Biochemist: A tryptophan sits in the site on our target, an immunity 53 family protein from Alteromonadales, and a 63-residue minibinder is set against it.

Target sequence: MSNIVEIQEWFLSQCDEDWEHSYGIKIETLDNPGWRIEIDLSETLLENAVFEPVQLDYESDNNWLTCFVEDNKFKCACGPTMLDKGFELFLKWSKGI

Starting binder: VKLSRKPRVYRFRLGGKRYTVFIEPENPDSYDVHIVVDGRVYSAVLTPDEAEALAAVLEELAR

The two are predicted to dock like this:
Amino acid sequence: MSNIVEIQEWFLSQCDEDWEHSYGIKIETLDNPGWRIEIDLSETLLENAVFEPVQLDYESDNNWLTCFVEDNKFKCACGPTMLDKGFELFLKWSKGI
Amino acid sequence: VKLSRKPRVYRFRLGGKRYTVFIEPENPDSYDVHIVVDGRVYSAVLTPDEAEALAAVLEELAR
Repeated sequence: MSNIVEIQEWFLSQCDEDWEHSYGIKIETLDNPGWRIEIDLSETLLENAVFEPVQLDYESDNNWLTCFVEDNKFKCACGPTMLDKGFELFLKWSKGI
Repeated sequence: VKLSRKPRVYRFRLGGKRYTVFIEPENPDSYDVHIVVDGRVYSAVLTPDEAEALAAVLEELAR
């Protein structure tokens, strides 16, 4: 199953006629260029879960990624080719709690 | 350095450590800054003038 399908399933699993009206997922482009992922964790099973920050840098403007948790949000920034890796890291964390 | 309304990320090595610095607009009058290094995250809110001054330094470090 692809990571984008699993992200859709995770998002749907948070929807309880309340959460999705205040919280959600944002995906946008960076000025670099690149991608930013921001996933709200408030009132999810991941609220207060520990995420060790991840920095991957393959010495290329296209192949880098940094993820961390701050303010009850999973935050990931990455190069243009690394969006799927950002999803993968979130999904692995979400499954290992 | 002029900052756009899109988030921007600076990556550089300093003192043998890999830094990632995020500068993101929060609202018209402020920017969020996050510094990620050695598994730690440091955060601050800066004025536009402060964020632009910081970005100029970060651009030199990231060359």

Structural biologist: That is the target's Trp64, on a sheet that also carries Gln55, Thr66 and Phe68, with acidic residues nearby. Every structure and binding effect we discuss is computed, not measured.

Biochemist: Does K6N/V9L/R11Y improve predicted binding?

Structural biologist: No, it falls sharply. The binder's loop residue Lys6 originally hydrogen-bonds to the target's Thr29. On the first strand, Val9 and Arg11 rest against Trp64, and Arg11 forms salt bridges with the target's Asp57 and Asp61. The candidate has no reliable placement, so I can neither describe new contacts nor blame one replacement. The start remains the parent sequence, the best so far.

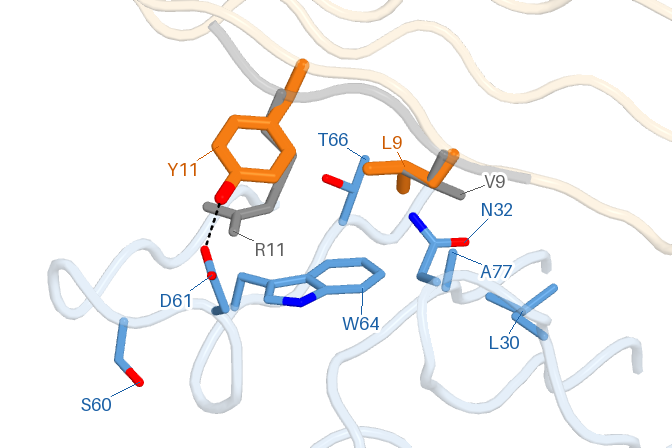
V9L/R11Y near the target's Asn32, Asp61 and Trp64, with old side chains gray, new ones orange and target residues blue. Each close-up shows one of several predicted models, with close polar atoms joined by dashes; only those that persist from model to model count as bonds in the text.

Biochemist: Is binding lost with R11E alone?

Structural biologist: Predicted binding declines steeply, again without a trustworthy pose. Glutamate puts a negative charge where arginine pairs with two target aspartates, so repulsion probably replaces attraction. Arg11 stays.

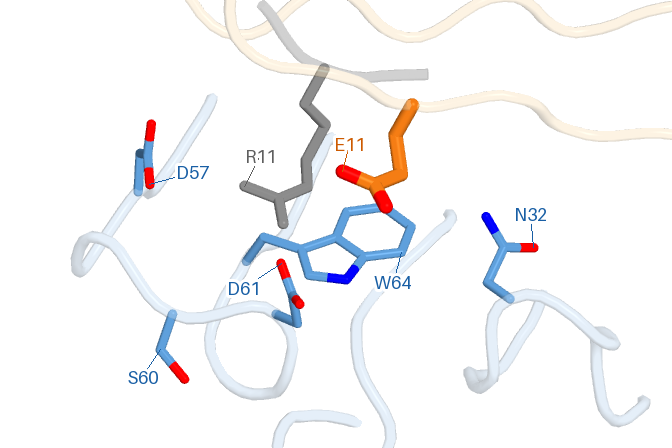
R11E near the target's Asp57, Asp61 and Trp64.

Biochemist: Briefly, E24K and binding?

Structural biologist: It impairs it in the prediction. Glu24, on the binder's second strand, makes a salt bridge with the target's Arg36, though it also lies near the target's Glu38. Lysine ends up against Arg36, positive beside positive, and the binder's Arg18 loses a backbone hydrogen bond to Gln55. Arg36 seems to decide which charge suits this spot, and we keep the glutamate.

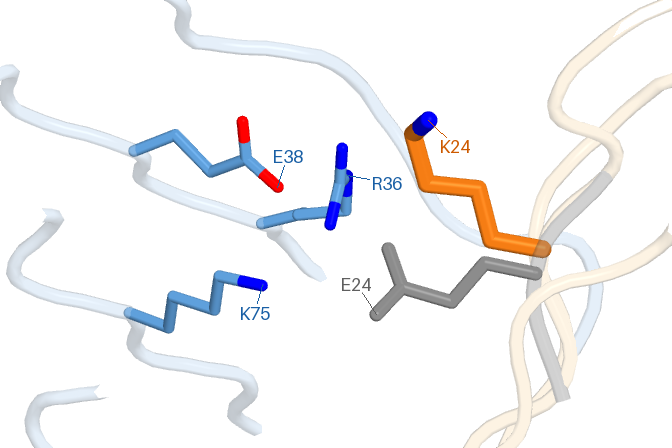
E24K with the target's Arg36, Glu38 and Lys75.

Biochemist: Does T20S/F22L/D38G tend to improve or spoil binding?

Structural biologist: It is predicted to spoil it, so the parent sequence stands. On the second strand, serine keeps Thr20's hydrogen bonds to the target's Gln55 and Thr66. Phe22 lies against the target's Thr66, Phe68 and Ala77, whereas leucine reaches only Phe68. Binder loop position 38 grazes Gln55 either way, and the binder's His34 switches its hydrogen bond from the target's Lys75 to Glu70. This candidate cannot tell us which replacement is responsible.

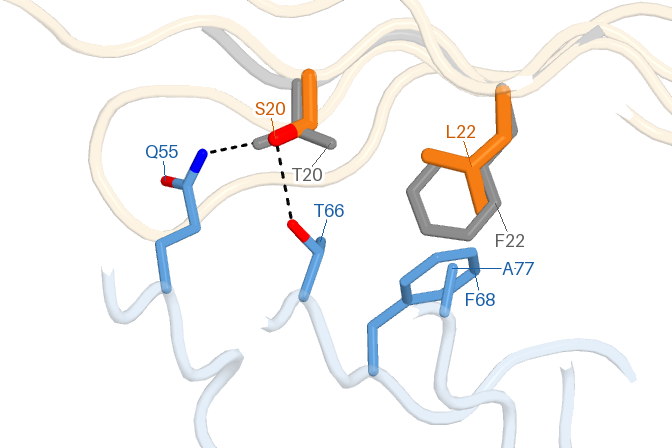
T20S/F22L facing the target's Gln55, Thr66, Phe68 and Ala77.

Biochemist: I claim V37F beats the parent sequence. Do you agree?

Structural biologist: I disagree; the two are predicted to be about equal. This third-strand position only brushes the target's Gln55, and the larger ring finds no further contact. We keep valine.

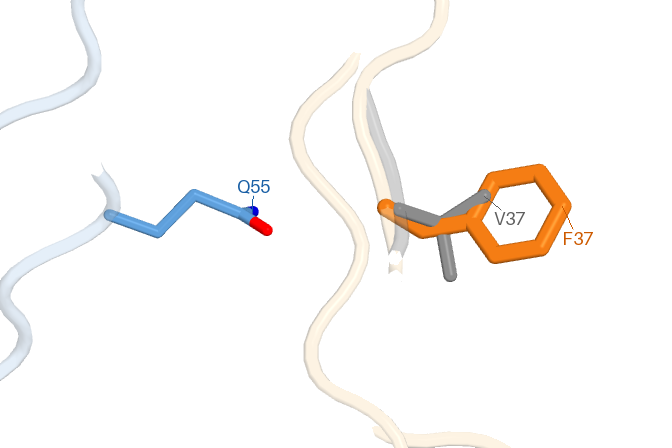
V37F beside the target's Gln55.

Biochemist: Does R18L make the binder bind better?

Structural biologist: Yes, predicted binding goes up, and this becomes the parent sequence. Arg18, on the second strand, has salt bridges with the target's Asp57 and Glu59. Leucine gives those up but retains the backbone hydrogen bond to Gln55 and the packing against Asp57. The contacts don't explain the gain. Perhaps exposed salt bridges earn little in competition with water, while leucine offers a less flexible, nonpolar surface.

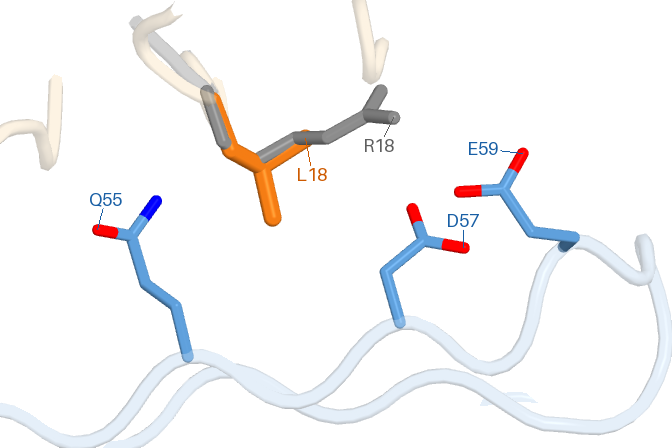
R18L with the target's Gln55, Asp57 and Glu59.

Biochemist: Do we lose binding with T20Q?

Structural biologist: Yes, it is expected to decline. Threonine hydrogen-bonds to both Gln55 and Thr66 on the target. Glutamine keeps the bond to Gln55 and reaches the backbone of the target's Leu56 and Leu65, but drops the bond to Thr66. Other contacts shift too: the binder's Phe22 leaves Thr66 and Ala77 for Arg36. The longer side chain may disturb how the sheets meet, so Thr20 stays.

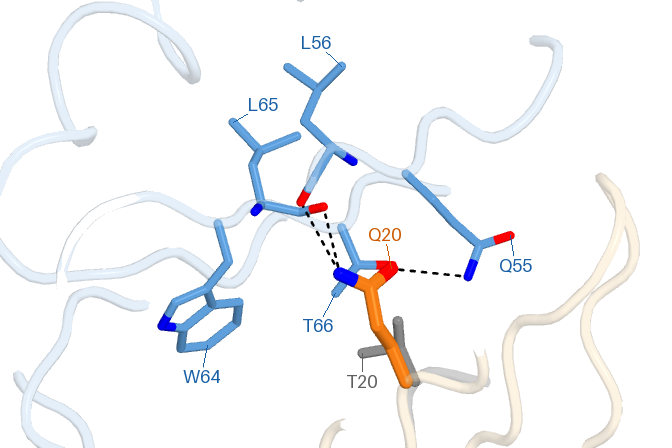
T20Q among the target's Gln55, Leu56, Leu65 and Thr66.

Biochemist: In short, what does L18H do?

Structural biologist: It weakens modelled binding. Histidine has the same backbone bond to the target's Gln55 and the same packing on Asp57, so the contacts offer no reason. A polar ring may suit this spot less than leucine, which we retain.

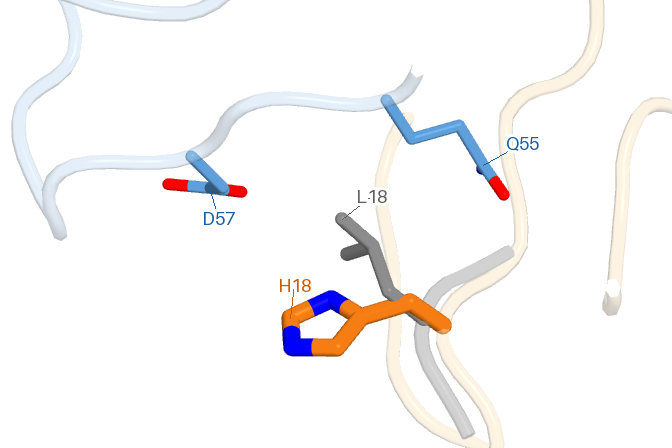
L18H next to the target's Gln55 and Asp57.

Biochemist: Does F22L by itself help or hurt?

Structural biologist: It is predicted to help, and we carry it forward. That is surprising, because the ring's packing on the target's Thr66, Phe68 and Ala77 shrinks to a glancing touch on Phe68, while the binder's Ser4 settles against the target's Asp31. Possibly the smaller side chain lets the binder seat more easily. The earlier setback with T20S/F22L/D38G may therefore come from the other replacements or the combination, though that candidate also still had Arg18.

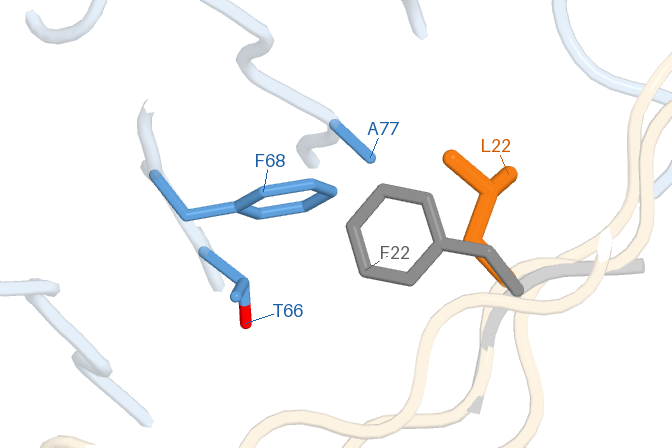
F22L opposite the target's Thr66, Phe68 and Ala77.

Biochemist: Suppose I say S4T is the better binder.

Structural biologist: I disagree; it is computed to be about equal. Serine in this binder loop lies against the target's Asp31, and threonine adds a hydrogen bond to it. A bond in a presumably mobile loop may be worth little. Ser4 remains.

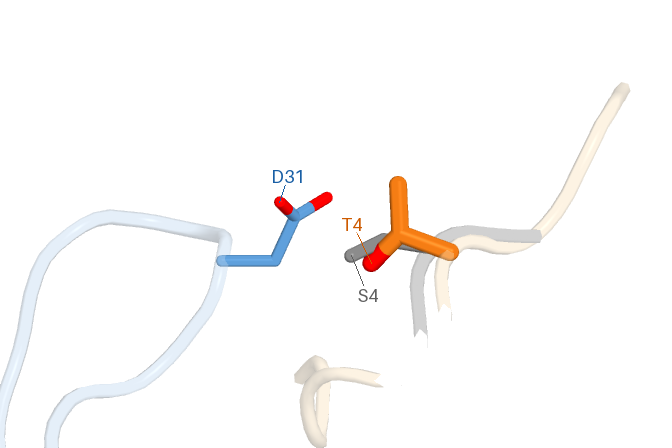
S4T beside the target's Asp31.

Biochemist: Does L18E give better binding?

Structural biologist: No, the prediction is far worse. The backbone bond to the target's Gln55 survives, but a carboxylate now presses against its Asp57. Like-charge repulsion is the probable cause, which fits glutamate's heavier penalty compared with histidine. Leucine stays.

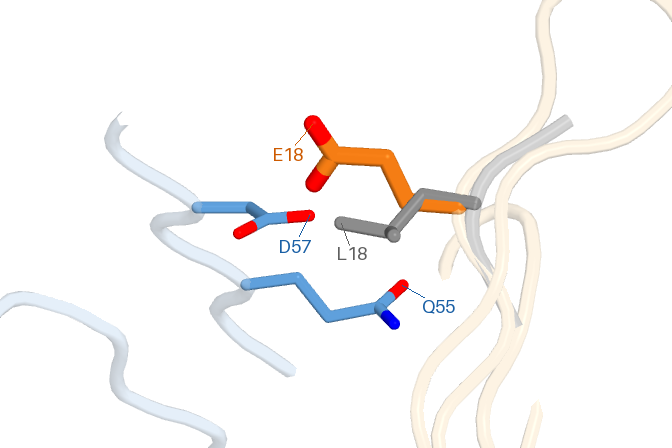
L18E against the target's Gln55 and Asp57.

Biochemist: Is binding lost with S4A/P7E/V41F?

Structural biologist: No, it is preserved in the prediction, with no clear gain. Alanine still touches the target's Asp31. In the same loop, Glu7 keeps proline's contact with the target's Leu30 and its backbone bond to Asp31, and adds a salt bridge to Arg36. On the fourth strand, Val41 touches the target's Pro53 and Phe68, while phenylalanine covers Phe68, Val69 and Glu70. The effects could be small or could cancel, and none of these replacements is kept.

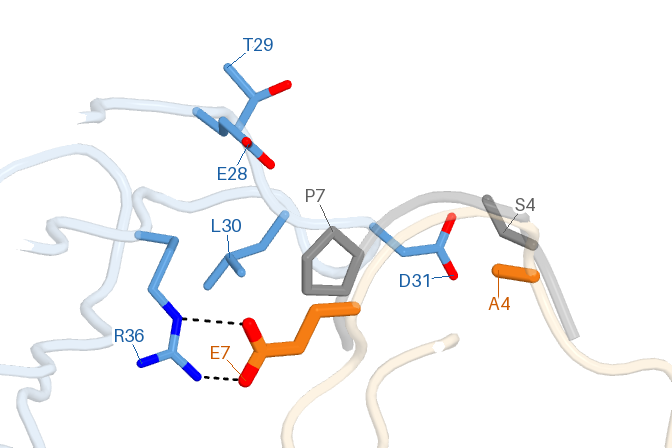
S4A/P7E near the target's Leu30, Asp31 and Arg36.

Biochemist: And the effect of Y31W?

Structural biologist: Essentially none is predicted. The binder's Tyr31, on the third strand, has no lasting contact with the target, and neither does tryptophan. The parent sequence is unchanged.

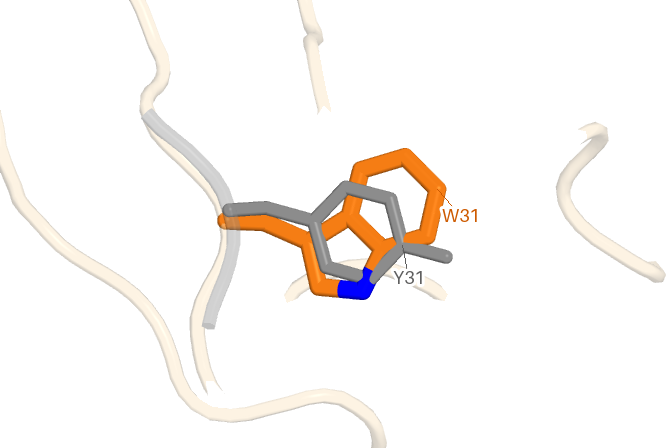
Y31W on the binder, with no target residue close enough to draw.

Biochemist: Does L58V tend to strengthen or weaken binding?

Structural biologist: It seems to do neither in the model. Leu58 belongs to the binder's helix, and neither it nor the smaller valine engages the target. We keep leucine.

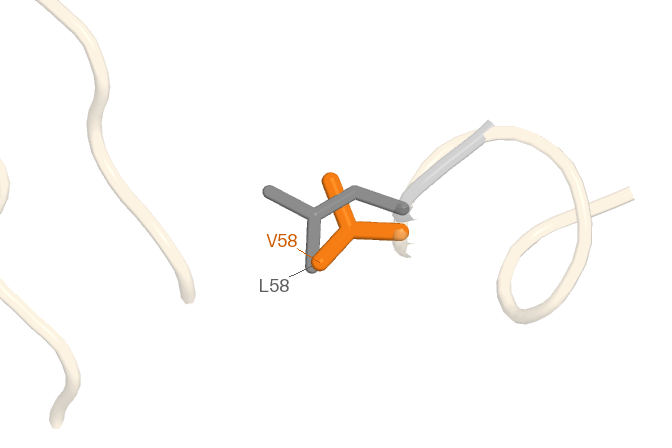
L58V in the binder, with no target residue in drawing range.

Biochemist: My claim is that K17L outdoes the parent sequence. Agree or disagree?

Structural biologist: Disagree; predicted binding is about the same. Position 17 adjoins the sensitive Leu18 on the second strand, but neither lysine nor leucine holds a contact with the target. Neighbors along a strand point opposite ways, which may explain the contrast. Lys17 stays.

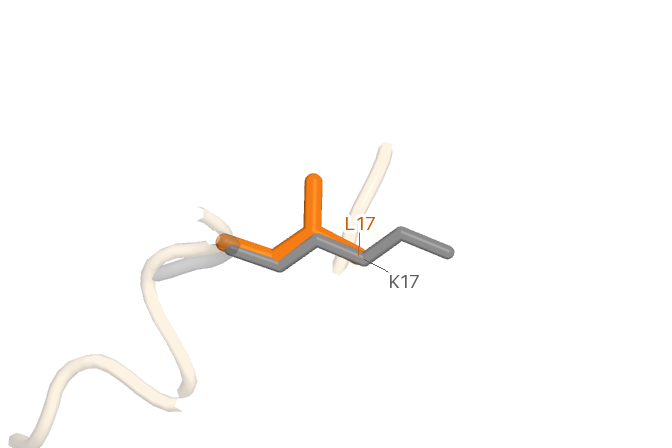
K17L on the binder, with no target residue near enough to show.

Biochemist: Does L14E/Y19W/H34Y make it bind better?

Structural biologist: Yes, predicted binding rises, and all three are carried forward. Position 14, on the first strand, has no steady target contact before or after, and position 19, on the second, only skims Gln55. On the third strand, His34 rests on the target's Phe68. Tyrosine spreads across Phe68, Glu70 and Lys75 and hydrogen-bonds to Asp71, while the binder's Val41 gains contact with Glu70. A broader ring tipped with a hydroxyl plausibly suits that mixed aromatic and polar patch, but no candidate isolates it.

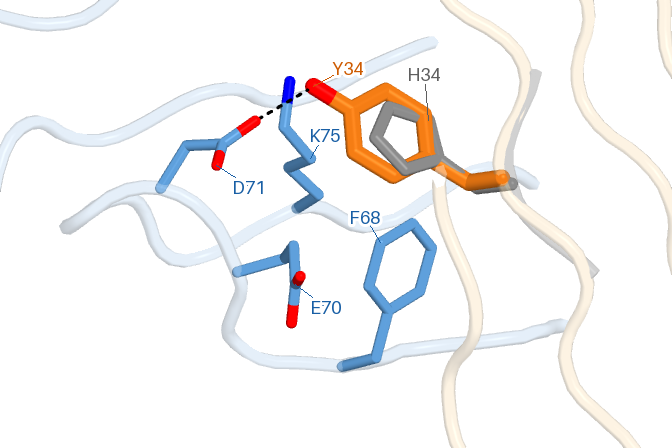
H34Y with the target's Phe68, Glu70, Asp71 and Lys75.

Biochemist: Which design is best overall?

Structural biologist: That last candidate, which carries L14E/R18L/Y19W/F22L/H34Y relative to the start. It is predicted to bind far better than the starting binder, with a confidently modelled interface.

Final binder: VKLSRKPRVYRFREGGKLWTVLIEPENPDSYDVYIVVDGRVYSAVLTPDEAEALAAVLEELAR

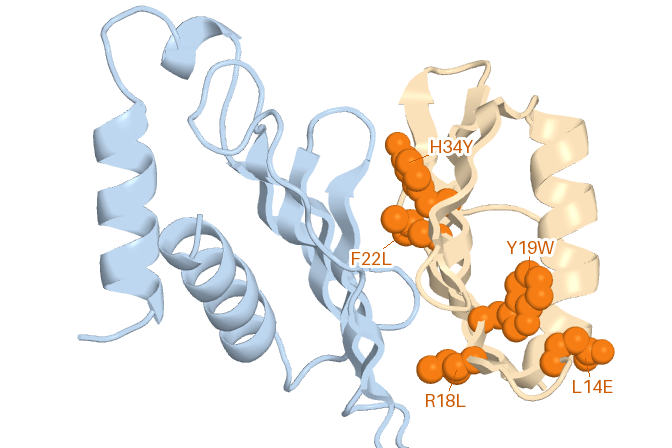
The final complex, with the target pale blue, the binder pale orange and side chains that differ from the start as orange spheres.

Biochemist: So what does this target want from a binder?

Structural biologist: The predictions favor matching its local charges: binder Arg11 against the target's Asp57, Asp61 and Trp64, and binder Glu24 against Arg36 and, in the final model, Lys75. On the second strand they favor leucine at 18, threonine at 20 to bond with Gln55 and Thr66, and leucine over phenylalanine at 22. Tyrosine at 34, over Phe68, looks useful, although it arrives with other replacements.

The binder's residues 6 to 9 also hold the target's stretch from Glu28 to Asn32, partly through backbone bonds, while binder Val36, Val41 and Ser43 cover Gln55, Phe68 and Glu70. None of these is tested alone.

Above all, the predictions argue against glutamate at binder position 11 or 18, and also against histidine at 18, glutamine at 20 and lysine at 24. The replacements at 4, 17, 31, 37 and 58 make little computed difference, and an extra contact is no guarantee of better predicted binding.